Side-chain substitutions in a minibinder against a HAAT family ABC transporter ATP-binding protein

The site posed a problem of mixed chemistry. Its helices and loops set nonpolar side chains among glutamates, arginines and a lysine, so a binder had to cover greasy surface without burying an unpaired charge or crowding like charges together. The target was ATP-binding protein 2 of an amino acid/amide ABC transporter (HAAT family) from Actinomycetes, possibly a single domain of it, and the binder had 93 residues. All structures and outcomes here reflect how a predictive model saw the interface, and none was measured in a lab.

Target sequence: MILSAEDVYGGYGTRRVLHGISIQVDAGQCVAVVGANGVGKSTLLRSIAGQVPLLSGRVMLDGEDVSGQASSKLVRKGLVLCPEGRHLFSGLTVRENLIMGVTPLKVNAADTEFRIAAAAEMFPVIRERARQAAGTLSGGEQQMVAIARALVARPRVMILDEPTLGLSPIMTDTVIAAIQQIVADGTAVLLAEQNVRASLAISDFGYVIEGGRVVVSGTGADLLDDAAVVAAYLGIEAEIAAPE

Starting binder sequence: MYDFLKKLDLDQKINLFSFIFDVVDAAVEKGVDDLEEFLKKIVENVDDDGLKKRFEKVAQVLGYDTPQEFLEENGDDLIELLDEIFEDFGKRR

Co-folded model of the target and the binder:
């Protein structure tokens, strides 16, 4: 496995959110973390990416223990988080935000240009709005730039925290297609989405989280076909069939 | 938008951003809460960690004889950019 979280406990100050979560992601695999809001999906993703301290447990990247390493160091090792909320440098241009994505890697100008050009093929906004300040973009455009900034680092593992939240159907389809291409190119993707059915549909494997614990896991297809899982954890069909 | 960046080519931006990341990393490690004062100390003090030498090199790449000359023209913008990056990559969230 290129990425594993092993018995991870975590939270904020004295508040414990994660209660011994273990997950694995392979190269070229898309893995979904699903569950209701507030069950620890974002906390888990941020703990793996070095943005929230681990209380205990380990994070392994290609056999190396990277637990507790700062996110800037993890980028150099090929682990990148695209967080919820787009965290672009709003005073920098679109192009400058992409340059910042490769800066920790210390690559030269020619390689930087090549990486930006490759990202622009996937997200035309990179080319079309290159000189525009990132803060003046629409939310959907900012999300595409945020994913492109992660992509230019050529990560081995890309972590995506609700990458389609608040997007139009067209922009959602664009982001989903990009995720699928990133996975097809051999990148490991770990994602959380509010649209649980859509995320499991594009995922090779899924982990259902409740109360900061994995309560069930399986292939995306198996989880979508499990009526008990759908009814209990995804909230999609049970209410039509049964009175309270 | 940072005006001083508009006149820089890609190689100059790479050098500047790399220096900025080095400054931010050092500030996080040392627990600094005033990046303007920290940057001033880098320029004025004995170079214990190589940041002064790095700044001298970057200033020359950007077309300035010294870091002081660069700061006289661009210091407010540089500090604003450091603050924005520090907020995002530092331990404040």
């Amino acid at each position: 496995m290129i990425l594993s979280a092993e018995d991870v406990y975590g939270g904020y100050g004295t508040r414990r959110v994660l209660h011994g979560i273990s997950i694995q992601v392979d190269a070229g695999q898309c893995v979904a973390v699903v569950g209701a809001n507030g069950v620890g999906k974002s906390t888990l993703l941020r703990s793996i990416a070095g943005q929230v301290p681990l209380l205990s447990g380990r994070v392994m990247l290609d056999g190396e223990d990277v637990s507790g390493q700062a996110s800037s160091k993890l980028v150099r090792k090929g682990l990148v988080l695209c967080p919820e909320g787009r965290h672009l440098f709003s005073g920098l241009t679109v192009r400058e935000n992409l340059i910042m994505g490769v800066t920790p890697l210390k690559v030269n100008a020619a390689d930087t240009e090549f990486r930006i050009a490759a990202a622009a093929e996937m997200f035309p906004v990179i080319r079309e709005r290159a000189r525009q300040a990132a803060g003046t973009l629409s939310g959907g455009e900012q999300q595409m730039v945020a994913i492109a900034r992660a992509l230019v680092a050529r990560p081995r593992v890309m972590i995506l925290d609700e990458p389609t939240l608040g997007l139009s159907p067209i922009m959602t389809d664009t982001v989903i297609a990009a995720i699928q291409q990133i996975v097809a190119d051999g990148t490991a993707v770990l994602l959380a989405e509010q649209n649980v059915r859509a995320s499991l549909a594009i995922s090779d494997f899924g982990y259902v989280i409740e109360g900061g614990r994995v309560v069930v896991s399986g292939t995306g297809a198996d989880l979508l076909d499990d009526a008990a899982v759908v009814a209990a954890y995804l909230g999609i069909e049970a209410e039509i069939a049964a009175p309270e | 938008m940072y005006d001083f960046l508009k006149k820089l080519d890609l190689d100059q931006k790479i050098n500047l951003f790399s220096f900025i990341f080095d400054v931010v990393d050092a500030a996080v490690e040392k627990g600094v809460d005033d990046l303007e004062e920290f940057l001033k100390k880098i320029v004025e003090n004995v170079d214990d960690d190589g940041l002064k030498k790095r700044f001298e090199k970057v200033a020359q790449v950007l077309g300035y004889d010294t870091p002081q000359e660069f700061l006289e023209e661009n210091g407010d913008d540089l500090i604003e950019l450091l603050d924005e990056i520090f907020e995002d990559f530092g331990k404040r969230r």

Round 1. Binder tyrosine 2, which lay against target Gly91 and Leu92, was changed to histidine. The variant underperformed the starting design in silico and was dropped. His2 kept the Leu92 contact but lost Gly91, suggesting that a smaller, more polar ring covered this patch less well.

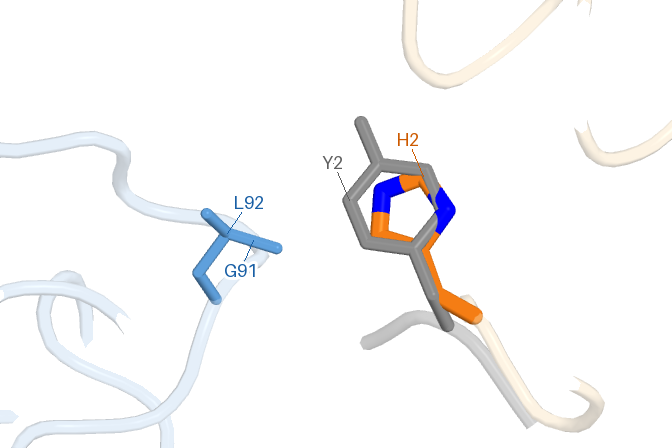
Tyrosine 2 to histidine beside target Gly91 and Leu92, with the old side chain in gray, the new one in orange and target residues in blue. Here and below, any dashes link polar atoms that lie close in one sampled model; some don't hold up in repeat predictions, and the text doesn't count them.

Round 2. Phenylalanine 17 to leucine altered a residue in the binder's first helix that rested on target Glu96, Ile99 and Met100. The result was a large predicted loss. Leu17 still met Ile99 and Met100 but no longer reached Glu96, and binder Phe21 traded target Thr103 for Ser72. Leucine probably could not fill the space of the flat ring, despite being hydrophobic.

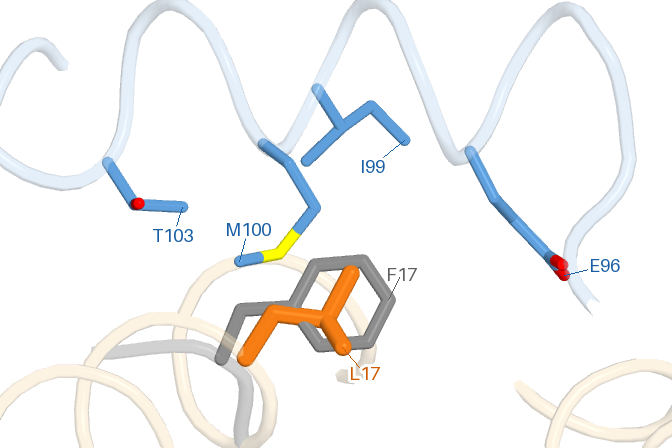
Phenylalanine 17 to leucine, with target Glu96, Ile99, Met100 and Thr103.

Round 3. Binder Lys13 lay along target Glu96 and formed a salt bridge with it. Changing lysine 13 to arginine was predicted to be strongly deleterious. The salt bridge survived, but the snug contact with Glu96 went, as did the hydrogen bond from binder Ser18 to target Lys106. Arg13 also came close to target Arg95, so repulsion may have contributed.

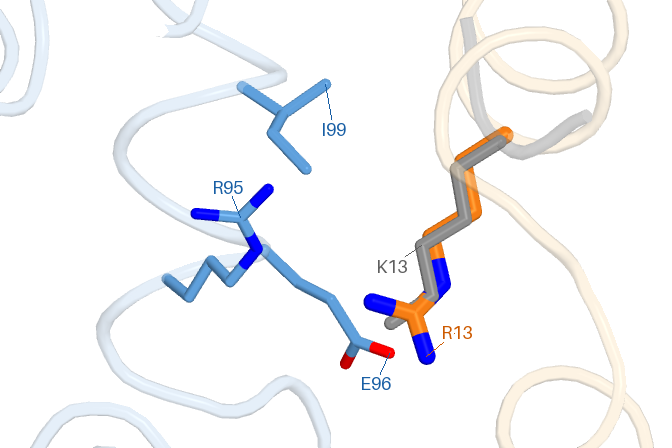
Lysine 13 to arginine, with target Arg95, Glu96 and Ile99.

Round 4. Methionine 1 to isoleucine replaced the binder's terminal residue, which touched target Thr93 and Ala133. This was predicted to be neutral, and methionine stayed. Ile1 only grazed target Gly91 and Ala133, so close packing here appeared dispensable. The Ser18 hydrogen bond disappeared again, making it an unlikely sole cause of the loss in round 3.

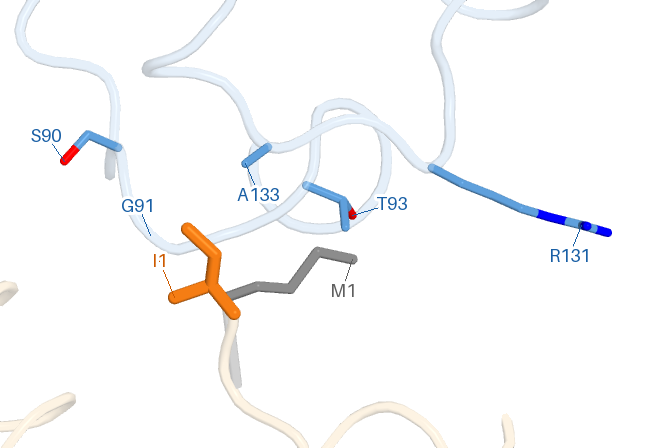
Methionine 1 to isoleucine, with target residues including Gly91, Thr93 and Ala133.

Round 5. Tyrosine 2 to asparagine returned to the binder ring that covered target Gly91 and Leu92. The design underperformed the running best by a wide margin in silico. Asn2 made no lasting contact with the target, presumably because a short, polar amide offered too little reach and nonpolar surface.

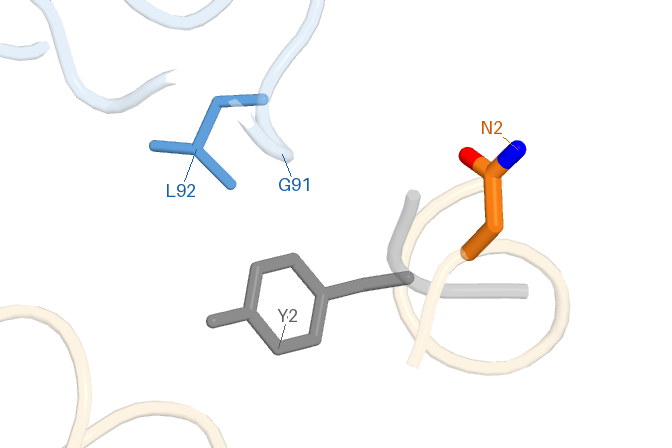
Tyrosine 2 to asparagine, with target Gly91 and Leu92.

Round 6. In the binder's first helix, phenylalanine 21 sat against target Met100 and Thr103 and was changed to leucine. This brought a predicted gain, and the variant became the running best. Leu21 kept both contacts and added target Pro104. The compact, branched side chain may have fitted this spot better than a rigid ring, although the same swap had been costly one helical turn earlier.

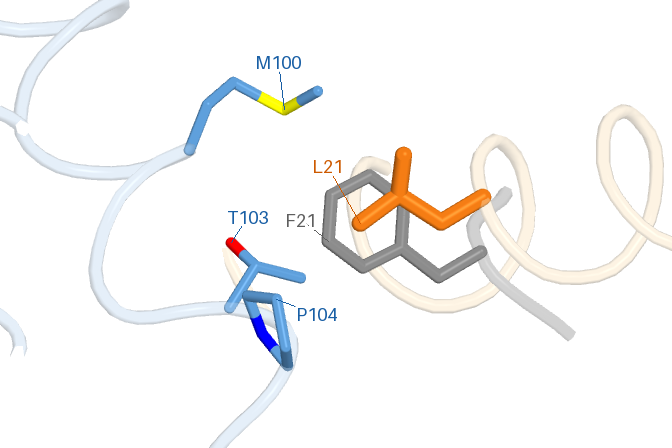
Phenylalanine 21 to leucine, with target Met100, Thr103 and Pro104.

Round 7. On the Leu21 design, aspartate 25 to glutamate lengthened a binder side chain that had no consistent target contact. The prediction hardly moved, and aspartate was retained. Glu25 just brushed target Ser72, while binder Met1 lost its contact with target Thr93. The extra methylene seemed to gain little.

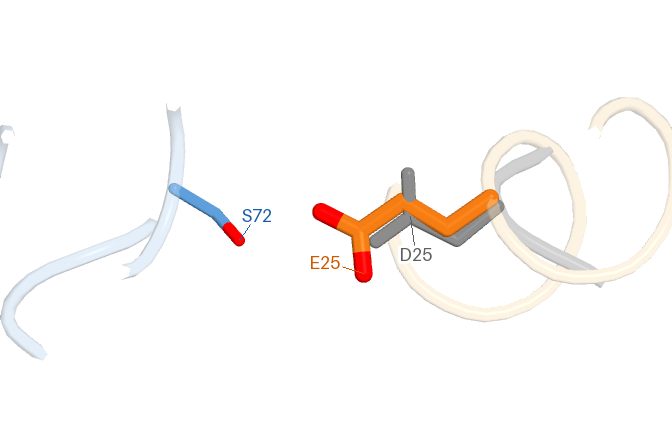
Aspartate 25 to glutamate, with target Ser72.

Round 8. Phenylalanine 89 to tyrosine added a hydroxyl to a residue in the binder's fourth helix that did not reliably touch the target. The substitution was predicted to be neutral and was not kept. Tyr89 also stayed clear of the target, which probably left the hydroxyl nothing to act on.

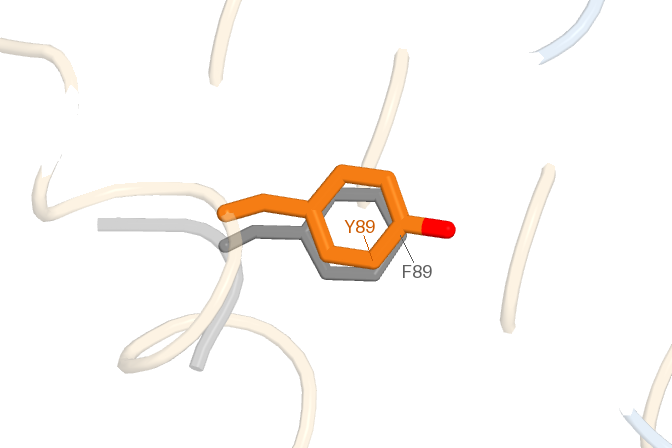
Phenylalanine 89 to tyrosine in the binder, with no target residue near enough to be drawn.

Round 9. Binder methionine 1, in contact with target Thr93 and Ala133, was changed to serine. Neither a gain nor a loss was predicted, so the running best stood. Ser1 made only a glancing contact with target Gly91. Together with round 4, this suggested that the terminal side chain contributed little.

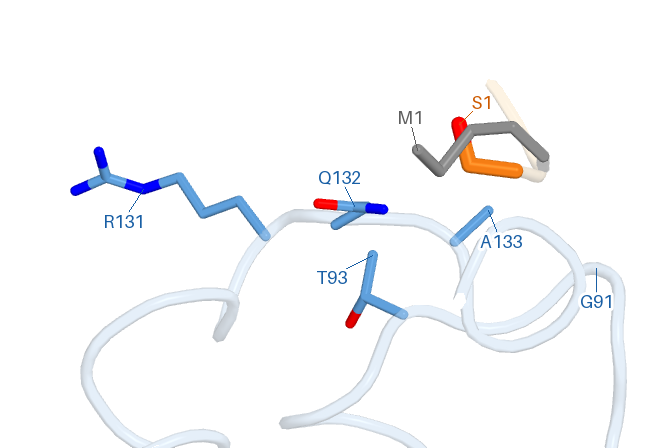
Methionine 1 to serine, with target residues including Gly91, Thr93 and Ala133.

Round 10. Leucine 81 to glutamate put a charge in the binder's fourth helix, where the leucine had leaned on target Leu92. A large predicted loss followed. The binder took up a different pose, with Glu81 only skimming target Phe89 and Ser90. Burying a carboxylate against leucine costs desolvation energy, which may explain the rearrangement.

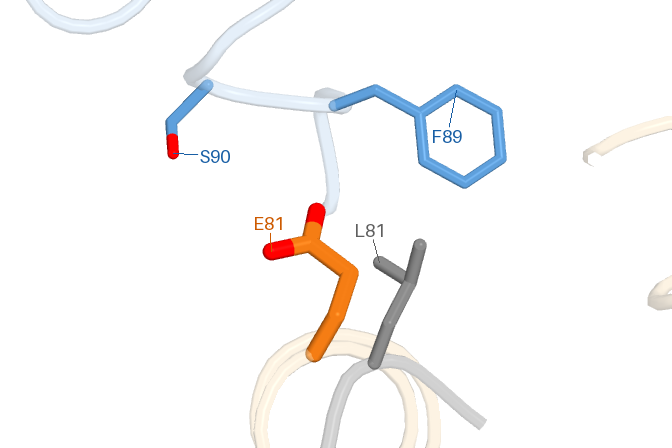
Leucine 81 to glutamate, with target Phe89 and Ser90 and the old binder overlaid on the new pose.

Round 11. In the running best, binder Phe17 contacted target Leu92, Glu96, Ile99, Met100 and Thr103. Phenylalanine 17 to histidine was predicted to be severely deleterious. The complex could not be modelled with confidence, so no new contacts could be trusted. A polar ring probably suited this largely nonpolar patch poorly; with round 2, the result implied a need for both size and hydrophobicity.

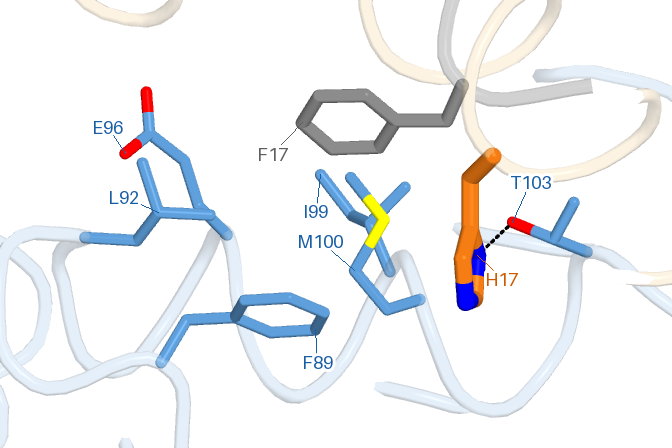
Phenylalanine 17 to histidine, with target Phe89, Leu92, Glu96, Ile99, Met100 and Thr103.

Round 12. Tyrosine 2 to leucine placed an aliphatic side chain where the binder's ring had met target Gly91 and Leu92. It underperformed the running best in silico. Leu2 touched both residues only lightly, and binder Met1 lost target Ala133. Taken with histidine and asparagine, this suggested that the breadth of the tyrosine ring mattered and that hydrophobicity alone was insufficient.

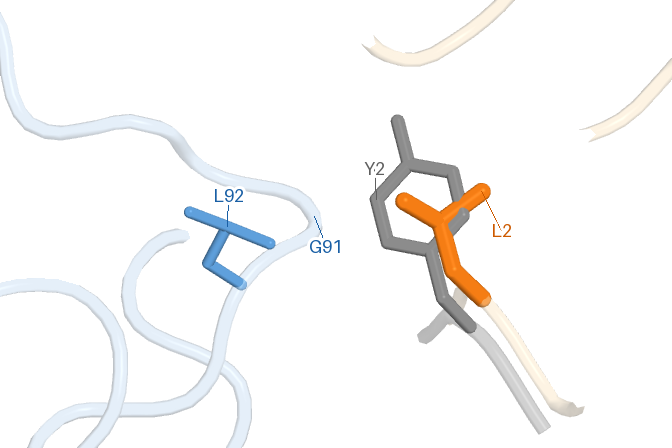
Tyrosine 2 to leucine, with target Gly91 and Leu92.

Round 13. Near the binder's C terminus, arginine 92 lay against target Gln51 and close to the like charge of target Arg149. Changing it to glutamine left the prediction essentially level, and arginine remained. Gln92 had no persistent target contact. Relief of repulsion may have offset the lost packing, or neither may have mattered much.

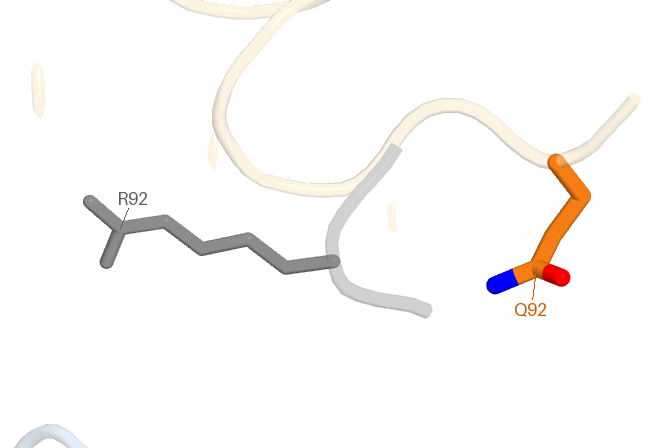
Arginine 92 to glutamine, with the old binder overlaid on the new pose and no target residue near enough to be drawn.

Round 14. Aspartate 88 to phenylalanine replaced a binder residue that hydrogen-bonded to target His87 and touched target Phe89. The variant outperformed the running best in silico and took its place, carrying Leu21 along. Phe88 nestled against target Pro83, His87, Phe89 and Arg149, with a backbone hydrogen bond to Gln51. Elsewhere, binder Leu21 reached target Ser72, binder Glu84 gained a hydrogen bond to target Ser90, and binder Phe89 met target Pro104. The ring probably buried enough surface to outweigh the loss of the aspartate's hydrogen bond.

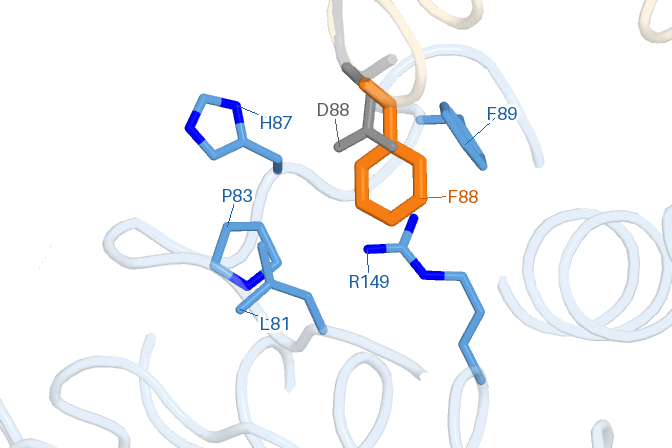
Aspartate 88 to phenylalanine, with target Leu81, Pro83, His87, Phe89 and Arg149 and the old binder overlaid on the new pose.

Round 15. Phenylalanine 89 to tyrosine was tried again, with the binder ring now resting on target Ser71, Ser72 and Pro104. Once more it was predicted to be neutral, and it was not adopted. Tyr89 kept the same contacts and formed no hydrogen bond to the target, so the hydroxyl appeared merely tolerated.

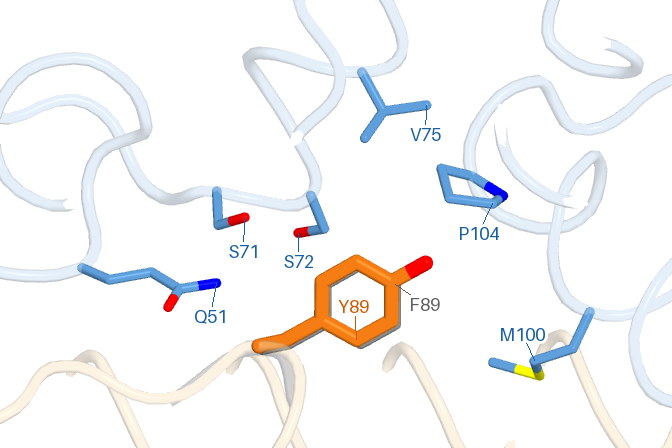
Phenylalanine 89 to tyrosine in the binder, with target residues including Ser71, Ser72 and Pro104.

The best design overall came from round 14 and combined phenylalanine 21 to leucine with aspartate 88 to phenylalanine. It showed a large predicted gain over the start, and its interface was modelled with confidence.

Final binder sequence: MYDFLKKLDLDQKINLFSFILDVVDAAVEKGVDDLEEFLKKIVENVDDDGLKKRFEKVAQVLGYDTPQEFLEENGDDLIELLDEIFEFFGKRR

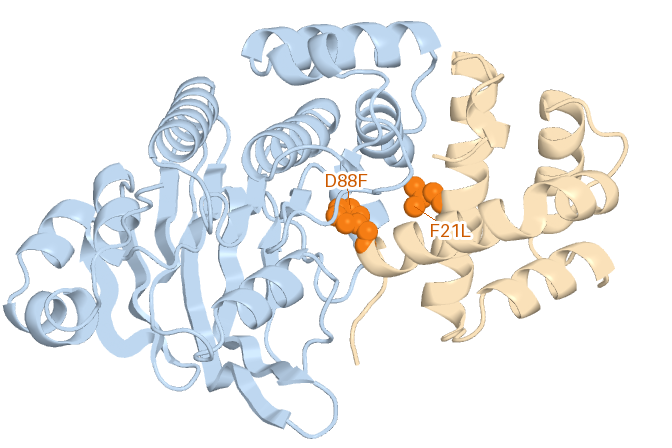
The whole final complex, with the target in pale blue, the binder in pale orange and the side chains that differ from the start as orange spheres.

For this target, the predictions favored well-fitted nonpolar contacts, with large rings at three binder positions: tyrosine at 2 over target Gly91 and Leu92, phenylalanine at 17 against target Ile99 and Met100, and phenylalanine at 88 among target Pro83, His87, Phe89 and Arg149. They favored leucine at binder position 21, beside target Thr103 and Pro104, and at 81, against target Leu92. Lysine was the preferred partner for target Glu96 at binder position 13. The salt bridge from binder Asp22 to target Lys106 was present at both start and finish but was never tested by substitution. Binder positions 1, 25, 89 and 92 were indifferent to the changes tried. What the predictions disfavored was a smaller or more polar side chain at binder position 2 or 17, a carboxylate at 81, and an arginine at 13 that approached target Arg95.